The starting design was a 113-residue nanobody, modelled against a DNA-deoxyinosine glycosylase from Pseudomonadota. All structures and binding effects described here were predicted by computer, and none is an experimental finding.

Target sequence: MTRLHGLPPIENPEACALVLGSMPGGASLRAARYYAHPQNLFWTFMGDLVGASPVLPYDVRVQHLRDAGIALWDVIGACEREGSLDSAIRGAVANDFATFFATHTKLRAVLFNGATAETTFRRQLPDTIVPADVALVRLPSTSPANRSIPTETKRLAWRDALAAAGVRVRPLPPV

Starting nanobody: DVQLQASGGGSVQAGGSLRLSCVASQNISKFVRLGWYRQVPGSQRERVALIFLSNIDYAGSVEGRFTISRDNAKNSIYLQMNNLKPEDSAVYYCRAFDRDPYWGQGTQVTVSS

This is the structural model for those sequences.
């Protein structure tokens, strides 16, 4: 049983959107970088939408997120996991969202990267933790394992949600 | 800023229904964030239902009983409340979100057991 700690949030006090996964995958924990798997669409979408291109150094991508008003975190801050199985998570402790929401008063939406992030958040945290005017929105997962939804459909859902939260998104090229 | 005024509250016995209306002073069709909230005196304002794009989120305590809807042609937002319980008694408010921290007046719903 290995004790795991999640990544610190990417944040700016002016953030208007908070993107949440459930818990970083093994590659991301080893690299100490969000969405480090090269086939995860997250950085492709952030490149298209806010200029955080996957061809840029990670530190530069992170700064593009901050400048765009995007915070990035996970639901689980610590857990134990037997072997390499993500589904074998035990003793999950959620991150301190009460403090996070108190210090990020410009948030308009929490955007869950996939179903597991949303269900984990709602299971681990009381409904009252979220400020009344902050939307909770499930987005299609950026994971390469999710092939049921076309990539362009996912990109548009991410664009529309970020824009509705107040993020200044770049125009997408015509299809 | 757009202002929304809630109406349609009243007294009803438990198990009954009410439909709240919220009419805007101007066109709401471009607003992607619209919500109903409620407050009991001495408590913080609670989200009841929130529309965000095509996503609708309900408080767990009202899911399956309440339905939020919008009618852009009438500049209106509605909350259909079915199977009302005494704990649903509150002042109900609506918002079309921009940056307005101002809530305006609400409409009282009182559910008797």
């Amino acid at each position: 049983m290995t004790r795991l700690h999640g990544l610190p949030p990417i944040e700016n006090p002016e953030a208007c959107a908070l993107v949440l996964g459930s818990m970083p995958g093994g590659a991301s924990l080893r690299a100490a970088r969000y969405y480090a798997h090269p086939q995860n669409l997250f950085w492709t979408f952030m490149g298209d939408l806010v200029g955080a291109s996957p061809v840029l150094p990670y530190d530069v991508r992170v700064q593009h997120l901050r400048d765009a008003g995007i915070a990035l975190w996970d639901v689980i801050g610590a857990c134990e996991r037997e072997g390499s199985l993500d589904s074998a998570i035990r003793g999950a402790v959620a991150n301190d969202f009460a403090t996070f929401f108190a210090t990020h008063t410009k948030l308009r939406a929490v955007l869950f990267n996939g179903a597991t992030a949303e269900t984990t958040f709602r299971r681990q945290l009381p409904d009252t933790i979220v400020p009344a005017d902050v939307a909770l929105v499930r987005l299609p997962s950026t994971s390469p394992a999710n092939r049921s939804i076309p990539t362009e459909t996912k990109r548009l859902a991410w664009r529309d949600a970020l824009a509705a939260a107040g993020v200044r998104v770049r125009p997408l090229p015509p299809v | 800023d757009v202002q929304l005024q809630a109406s349609g509250g009243g007294s009803v016995q438990a198990g009954g229904s009410l439909r709240l209306s919220c009419v805007a002073s101007q066109n709401i069709s471009k607003f992607v964030r619209l919500g109903w909230y409620r407050q009991v005196p001495g408590s913080q304002r609670e989200r009841v239902a929130l529309i965000f794009l095509s996503n609708i989120d309900y408080a767990g305590s009202v899911e399956g009983r309440f339905t939020i809807s919008r009618d852009n042609a009438k500049n209106s937002i509605y909350l259909q409340m079915n199977n009302l319980k005494p704990e649903d008694s509150a002042v109900y408010y609506c918002r079309a979100f921009d940056r307005d921290p101002y809530w305006g007046q609400g409409t009282q719903v009182t559910v008797s057991s």

Numbering runs sequentially along each chain, without an antibody scheme. The nanobody's CDR2 covered a mostly nonpolar patch, with Phe52 lying across the target's Ala109, Ala135 and Val137 in the strands and Ala164 and Ala165 in a helix. The binder's Val32, Leu50 and Leu53 flanked it, and its Asp57 formed a salt bridge with the target's Arg122. Nearby, the binder's Arg33, Tyr37, Arg47 and Phe97 gathered around the target loop running from Ala132 to Val134.

Each trial edited the best design so far, called the parent sequence, and was compared with it. All edited positions belong to the binder.

The first trial combined Phe97Tyr and Asp98Ile in CDR3. Phe97 had rested against the target's Asp133, while Asp98 had no lasting contact. The binder with both edits was predicted to underperform the parent sequence. It could not be placed reliably on the target, so neither the added hydroxyl nor the lost charge could be singled out.

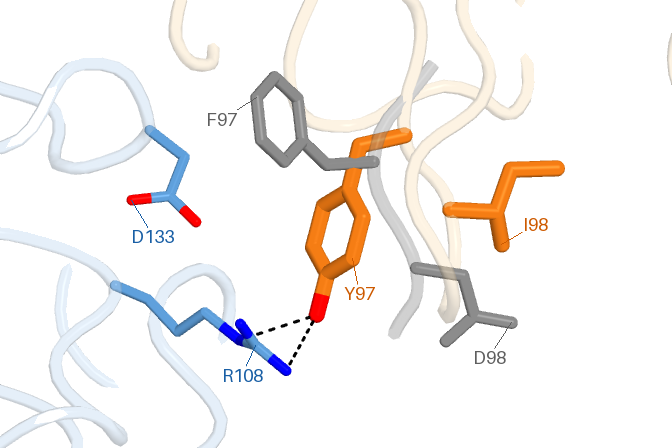
Phe97Tyr and Asp98Ile near the target's Arg108 and Asp133, with old side chains in gray, new ones in orange and target residues in blue. Here and below, any dashes link polar atoms that lie close in one sampled model; only those that persist from model to model count as bonds in the text.

The second trial made Pro101Ala, at a CDR3 position with no consistent hold on the target. When it was introduced, the modelled complex was tighter, and the variant became the parent sequence. Ala101 made no steady contact either, but the binder's Tyr37 gained a hydrogen bond to the target's Asp133. Removing the rigid proline may have let neighbouring residues settle differently.

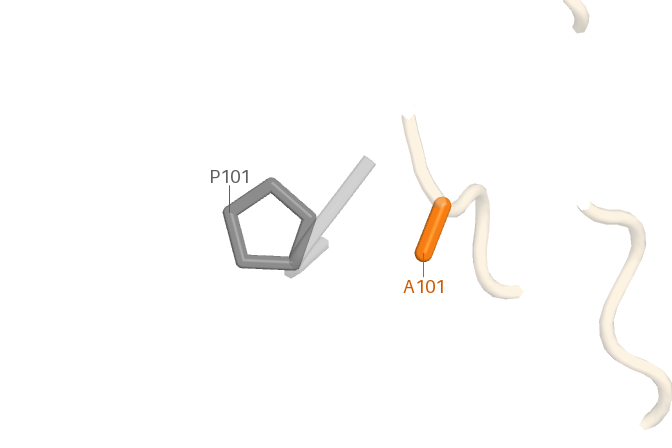
Pro101Ala, with the old binder laid onto the new pose and no target residue close enough to draw.

The third trial made Asp98Asn, where the aspartate now just grazed the target's Arg108. After this edit, the binder was predicted to hold on far more loosely than the parent sequence, and its placement became uncertain. Asparagine keeps the size but drops the charge, so the carboxylate may have mattered, either by attracting Arg108 or by organizing CDR3.

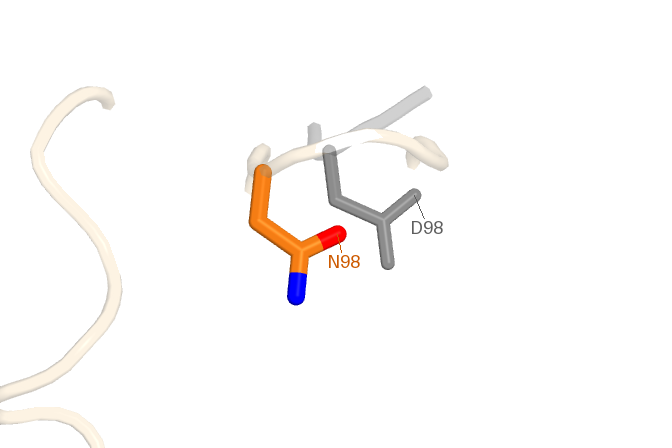
Asp98Asn, with no target residue near enough to be shown.

The fourth trial made Phe97Leu by itself, replacing the ring that lay against the target's Asp133. The variant's predicted affinity was higher than that of the parent sequence, and the edit was kept. Leu97 touched the same aspartate. The contacts did not explain the gain, though a smaller side chain may have fitted more easily beside the loop.

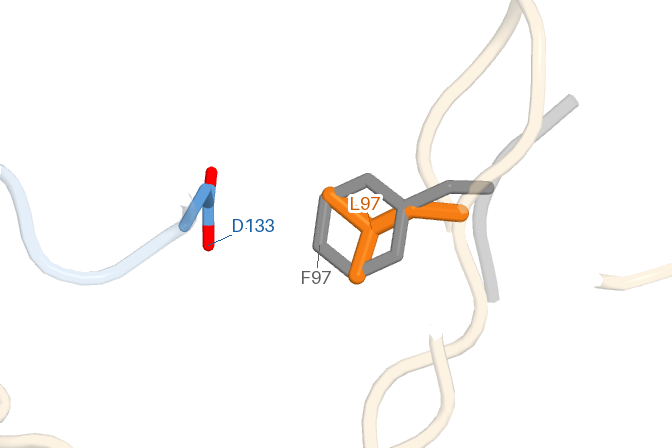
Phe97Leu beside the target's Asp133.

The fifth trial paired Val32Pro in CDR1 with Ile56Pro in CDR2. Val32 had touched the target's Ala164, and Ile56 had no regular partner. Following these edits, predicted binding was greatly enhanced, and both were carried forward. Pro32 still met Ala164 and Pro56 made no steady contact, while the binder's Asn55 lost its contact with the target's Val137 and its hydrogen bond to the Leu136 backbone. Proline restricts the backbone, so stiffer loops are a plausible explanation, but neither edit could be credited alone.

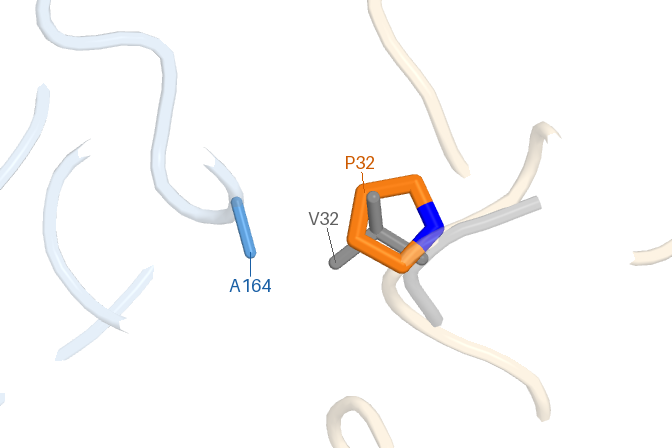
Val32Pro next to the target's Ala164.

The sixth trial made Arg99Tyr, at a CDR3 residue that only brushed the target's Arg108. The binder with this edit was predicted to fall far short of the parent sequence. Tyr99 lay more fully against Arg108, and a positive charge beside it was gone, both of which might look helpful. The contacts left the loss unexplained.

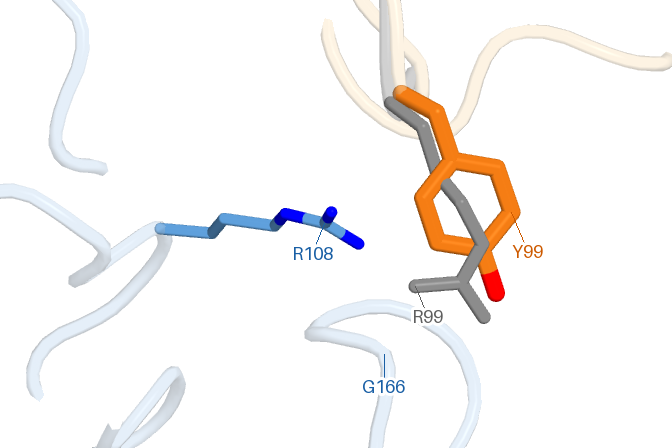
Arg99Tyr with the target's Arg108 and Gly166.

The seventh trial combined Leu50Phe and Leu53Ile. Leu50 had sat against the target's Ala135, and Leu53 against its Asp160 and Ala164. With these edits introduced, the computed complex was weaker. Phe50 reached Asp133 as well as Ala135, and Ile53 kept the leucine's partners. The ring may have crowded the loop, or isoleucine's branch near the backbone may have suited CDR2 less well.

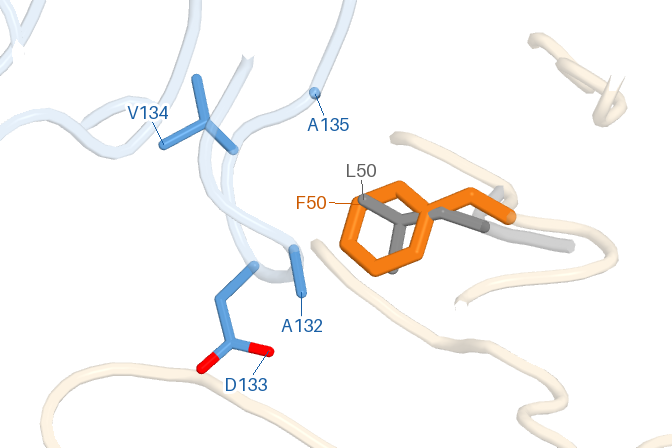
Leu50Phe beside the target's Ala132, Asp133, Val134 and Ala135.

The eighth trial paired Phe52Met with Arg95Lys. Phe52 covered the nonpolar patch, by now including the target's Ala161, and Arg95 in CDR3 had come to form a salt bridge with the target's Asp133. After these edits, the binder was expected to hold on about as tightly as the parent sequence, which stayed in place. Lys95 preserved the bridge, and Met52 kept most of the patch but missed Ala161 and Ala165. The binder's Leu50 picked up Asp133 and Val134, and its Asn55 regained Val137. Both replacements kept the essential chemistry, which may explain the tie, although opposing effects could have cancelled.

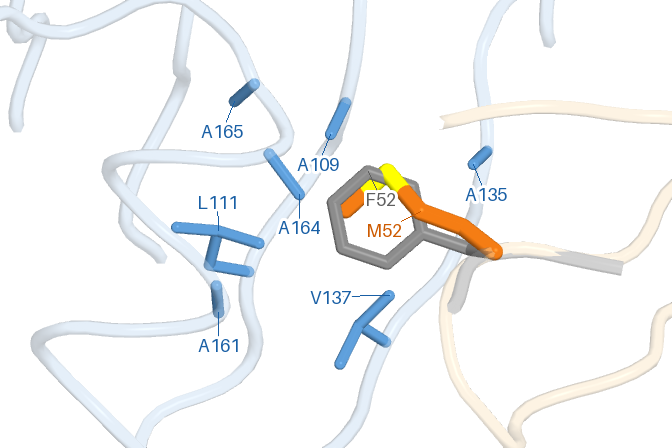
Phe52Met among the target's Ala109, Ala135, Val137, Ala161, Ala164 and Ala165.

The ninth trial made Asp57Gly, removing the side chain that paired with the target's Arg122. The variant's predicted affinity was about the same as that of the parent sequence, and the edit was not kept. Gly57 had no lasting contact, while the binder's Leu50 gained one with the target's Asp133. The salt bridge apparently added little, as can happen when water competes for both charges.

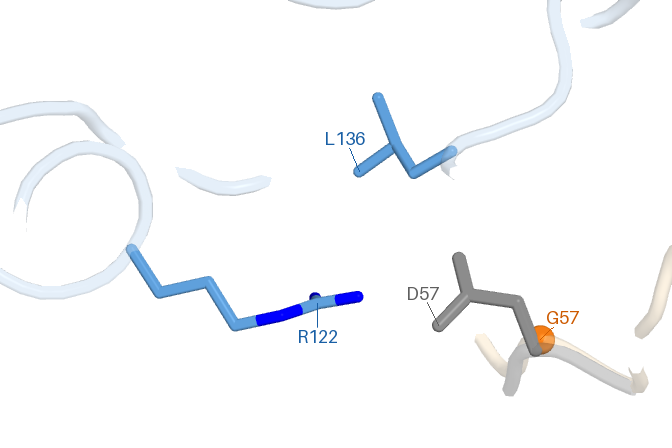
Asp57Gly near the target's Arg122 and Leu136.

The tenth trial made Arg99Leu, again replacing the arginine that skimmed the target's Arg108. Following this edit, modelled binding was sharply reduced. Leu99 touched Arg108 just as lightly. Since both tyrosine and leucine fared badly, Arg99 may have supported the shape or charge balance of CDR3 in a way its target contacts did not reveal.

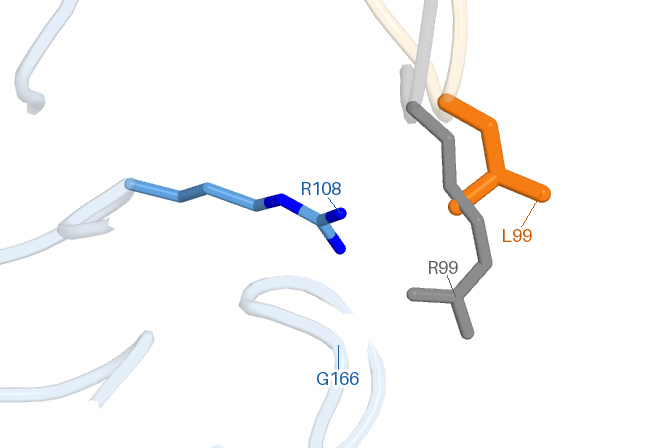
Arg99Leu with the target's Arg108 and Gly166.

The eleventh trial combined Leu50Glu with the reversion Leu97Phe. The leucines had touched the target's Ala135 and Asp133, respectively. The binder with these edits was predicted to underperform the parent sequence by a wide margin, and no dependable binding position emerged. Phenylalanine had already been the poorer choice at 97. Glutamate may have added to the cost by bringing a negative charge against an alanine and close to Asp133.

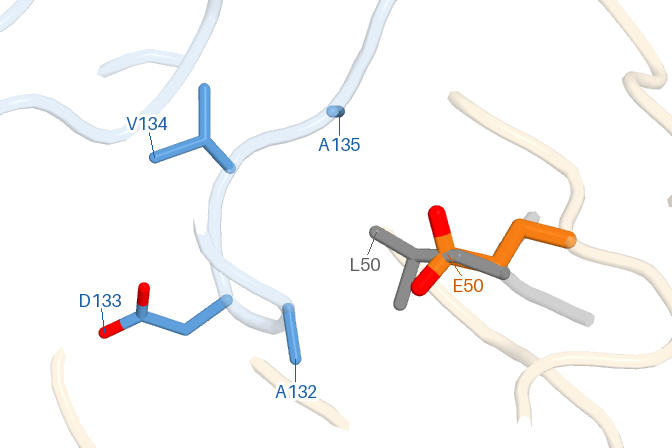
Leu50Glu beside the target's Ala132, Asp133, Val134 and Ala135.

The twelfth trial paired Arg33Pro with Asp98Thr. Arg33 in CDR1 had hydrogen-bonded to the backbone of the target's Asp133 and leaned on its Arg108 despite their like charges, and Asp98 had lightly touched Arg108. When both edits were introduced, the predicted complex was much weaker, with its geometry in doubt. Proline cannot donate that hydrogen bond, and threonine removed the same charge as asparagine had, so either edit could have been responsible.

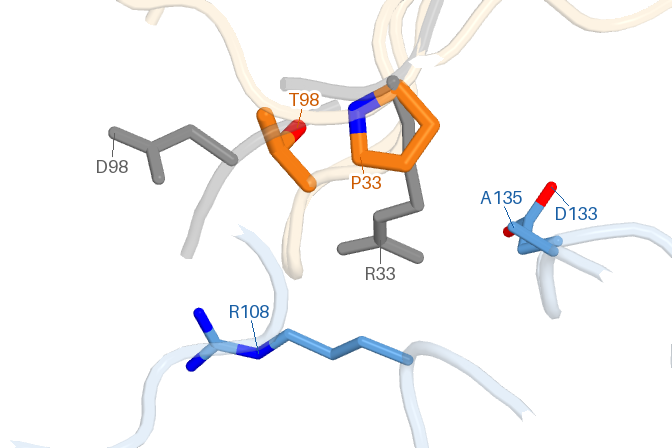
Arg33Pro and Asp98Thr near the target's Arg108, Asp133 and Ala135, with the variant laid onto the earlier design's pose.

The thirteenth trial combined Asp57Gln with Arg99Leu, giving up the salt bridge to the target's Arg122 and the faint arginine contact with its Arg108. After these edits, the binder was predicted to hold on more loosely than the parent sequence. Gln57 hydrogen-bonded to the backbone of the target's Val134 and Leu136 and lay against Ala135 and Leu136, while Leu99 still only grazed Arg108. The drop was milder than with Arg99Leu alone, suggesting that glutamine recovered some ground along the strand.

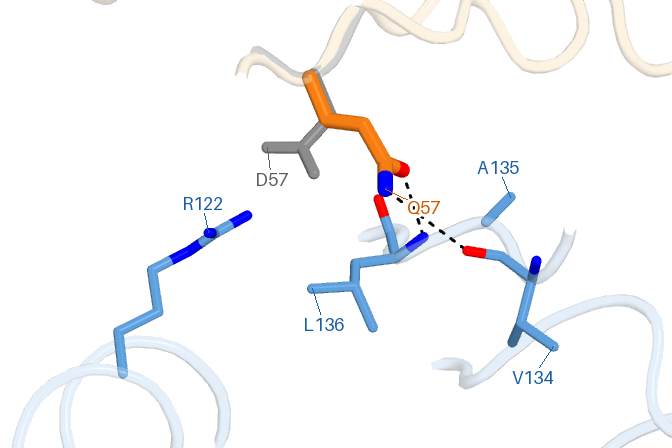
Asp57Gln with the target's Arg122, Val134, Ala135 and Leu136.

The fourteenth trial made Pro32Ala and Leu50Val, shrinking residues that had met the target's Ala164 and Ala135, respectively. The variant's computed affinity was far lower than that of the parent sequence, and it could not be positioned with confidence. Alanine may have loosened CDR1, or valine may have been too short to reach Ala135.

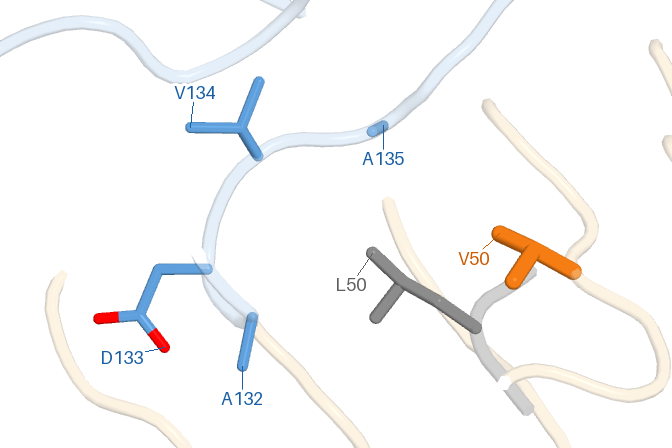
Leu50Val beside the target's Ala132, Asp133, Val134 and Ala135.

The fifteenth trial made Phe52Ile, replacing the ring spread over the target's alanines and Val137. Following this edit, predicted binding was greatly reduced, and the model found no reliable arrangement for the complex. Being hydrophobic was apparently not enough. Methionine, tolerated alongside Arg95Lys, is long and flexible, whereas the shorter, branched isoleucine probably could not span from strands to helix.

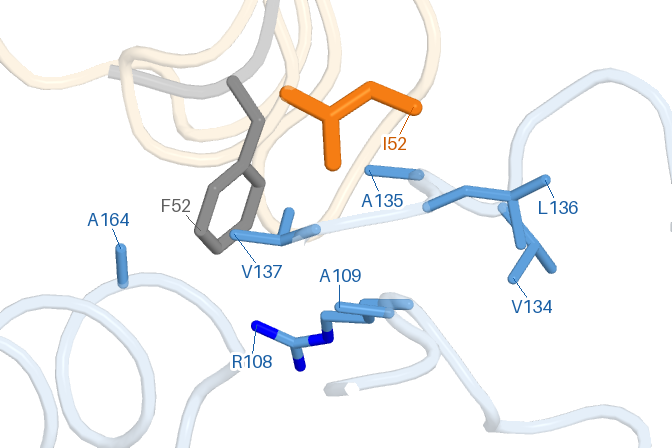
Phe52Ile near the target's Ala109, Ala135, Val137 and Ala164, with the variant laid onto the earlier design's pose.

The sixteenth trial paired Asp98Ser with Arg99Tyr, where both original residues had only marginal contact with the target's Arg108. The binder with these edits was predicted to do far worse than the parent sequence. Both new residues still brushed Arg108, so the contacts offered no explanation. Arg99Tyr had caused a large loss alone, leaving the serine's share unknown.

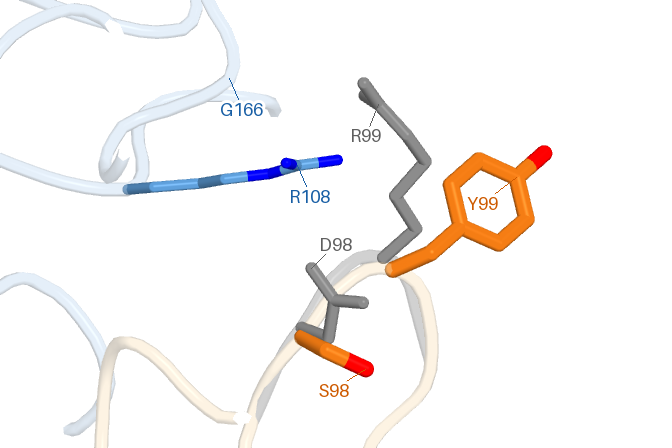
Asp98Ser and Arg99Tyr with the target's Arg108 and Gly166.

The seventeenth trial made Arg95Ser, at the residue salt-bridged to the target's Asp133. When it was introduced, the modelled complex was much weaker. Ser95 made no steady contact. The binder's Tyr37 and Leu97 also lost Asp133, and its Arg47 lost a hydrogen bond to the target's Ala132 backbone. The binder's Asn55 regained its bond to the target's Leu136 backbone, but that did not compensate. A long, positive side chain at 95 seemed to hold this cluster together, consistent with the earlier tolerance of lysine.

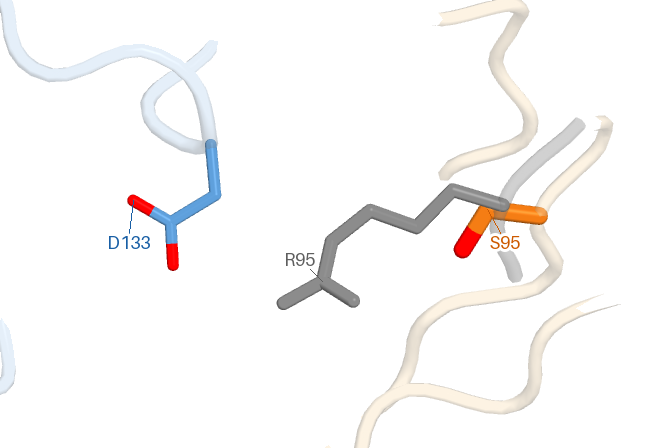
Arg95Ser near the target's Asp133.

The best design overall came from the fifth trial and carried Val32Pro, Ile56Pro, Phe97Leu and Pro101Ala. It was predicted to bind far better than the starting nanobody, with a confidently modelled interface.

Final nanobody: DVQLQASGGGSVQAGGSLRLSCVASQNISKFPRLGWYRQVPGSQRERVALIFLSNPDYAGSVEGRFTISRDNAKNSIYLQMNNLKPEDSAVYYCRALDRDAYWGQGTQVTVSS

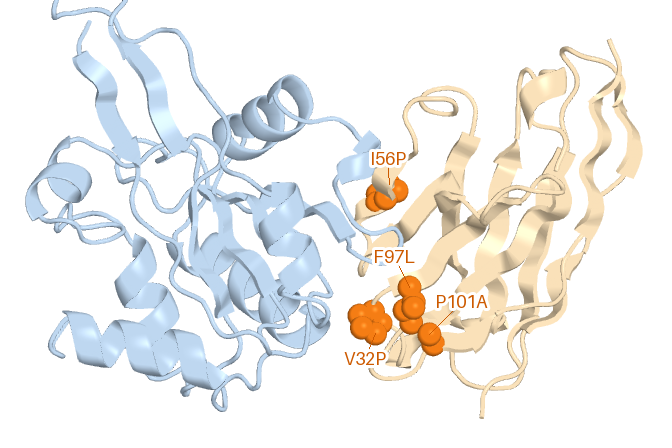
The whole final complex, with the target in pale blue, the binder in pale orange and the side chains that differ from the start as orange spheres.

Taken together, the predictions favor a binder that grips two neighbouring parts of this target. The nonpolar patch of Ala109, Ala135, Val137, Ala161, Ala164 and Ala165 suited a broad or long hydrophobic side chain at binder position 52, phenylalanine or possibly methionine, with leucines at 50 and 53. The target's loop around Asp133 suited a positive partner at binder position 95, leucine over phenylalanine at 97, and hydrogen bonds from the binder's Arg33, Tyr37 and Arg47. The binder's salt bridge from Asp57 to the target's Arg122 appeared dispensable.

Within the binder's loops, the predictions favor prolines at 32 and 56 as a pair, alanine at 101, and keeping Asp98 and Arg99 despite their slight contact with the target. They argue against isoleucine at 52, a short neutral residue at 95, and removing the charge at 98 or 99. Replacing Leu50 or Arg33 also looked risky, although those changes were only tried alongside other edits.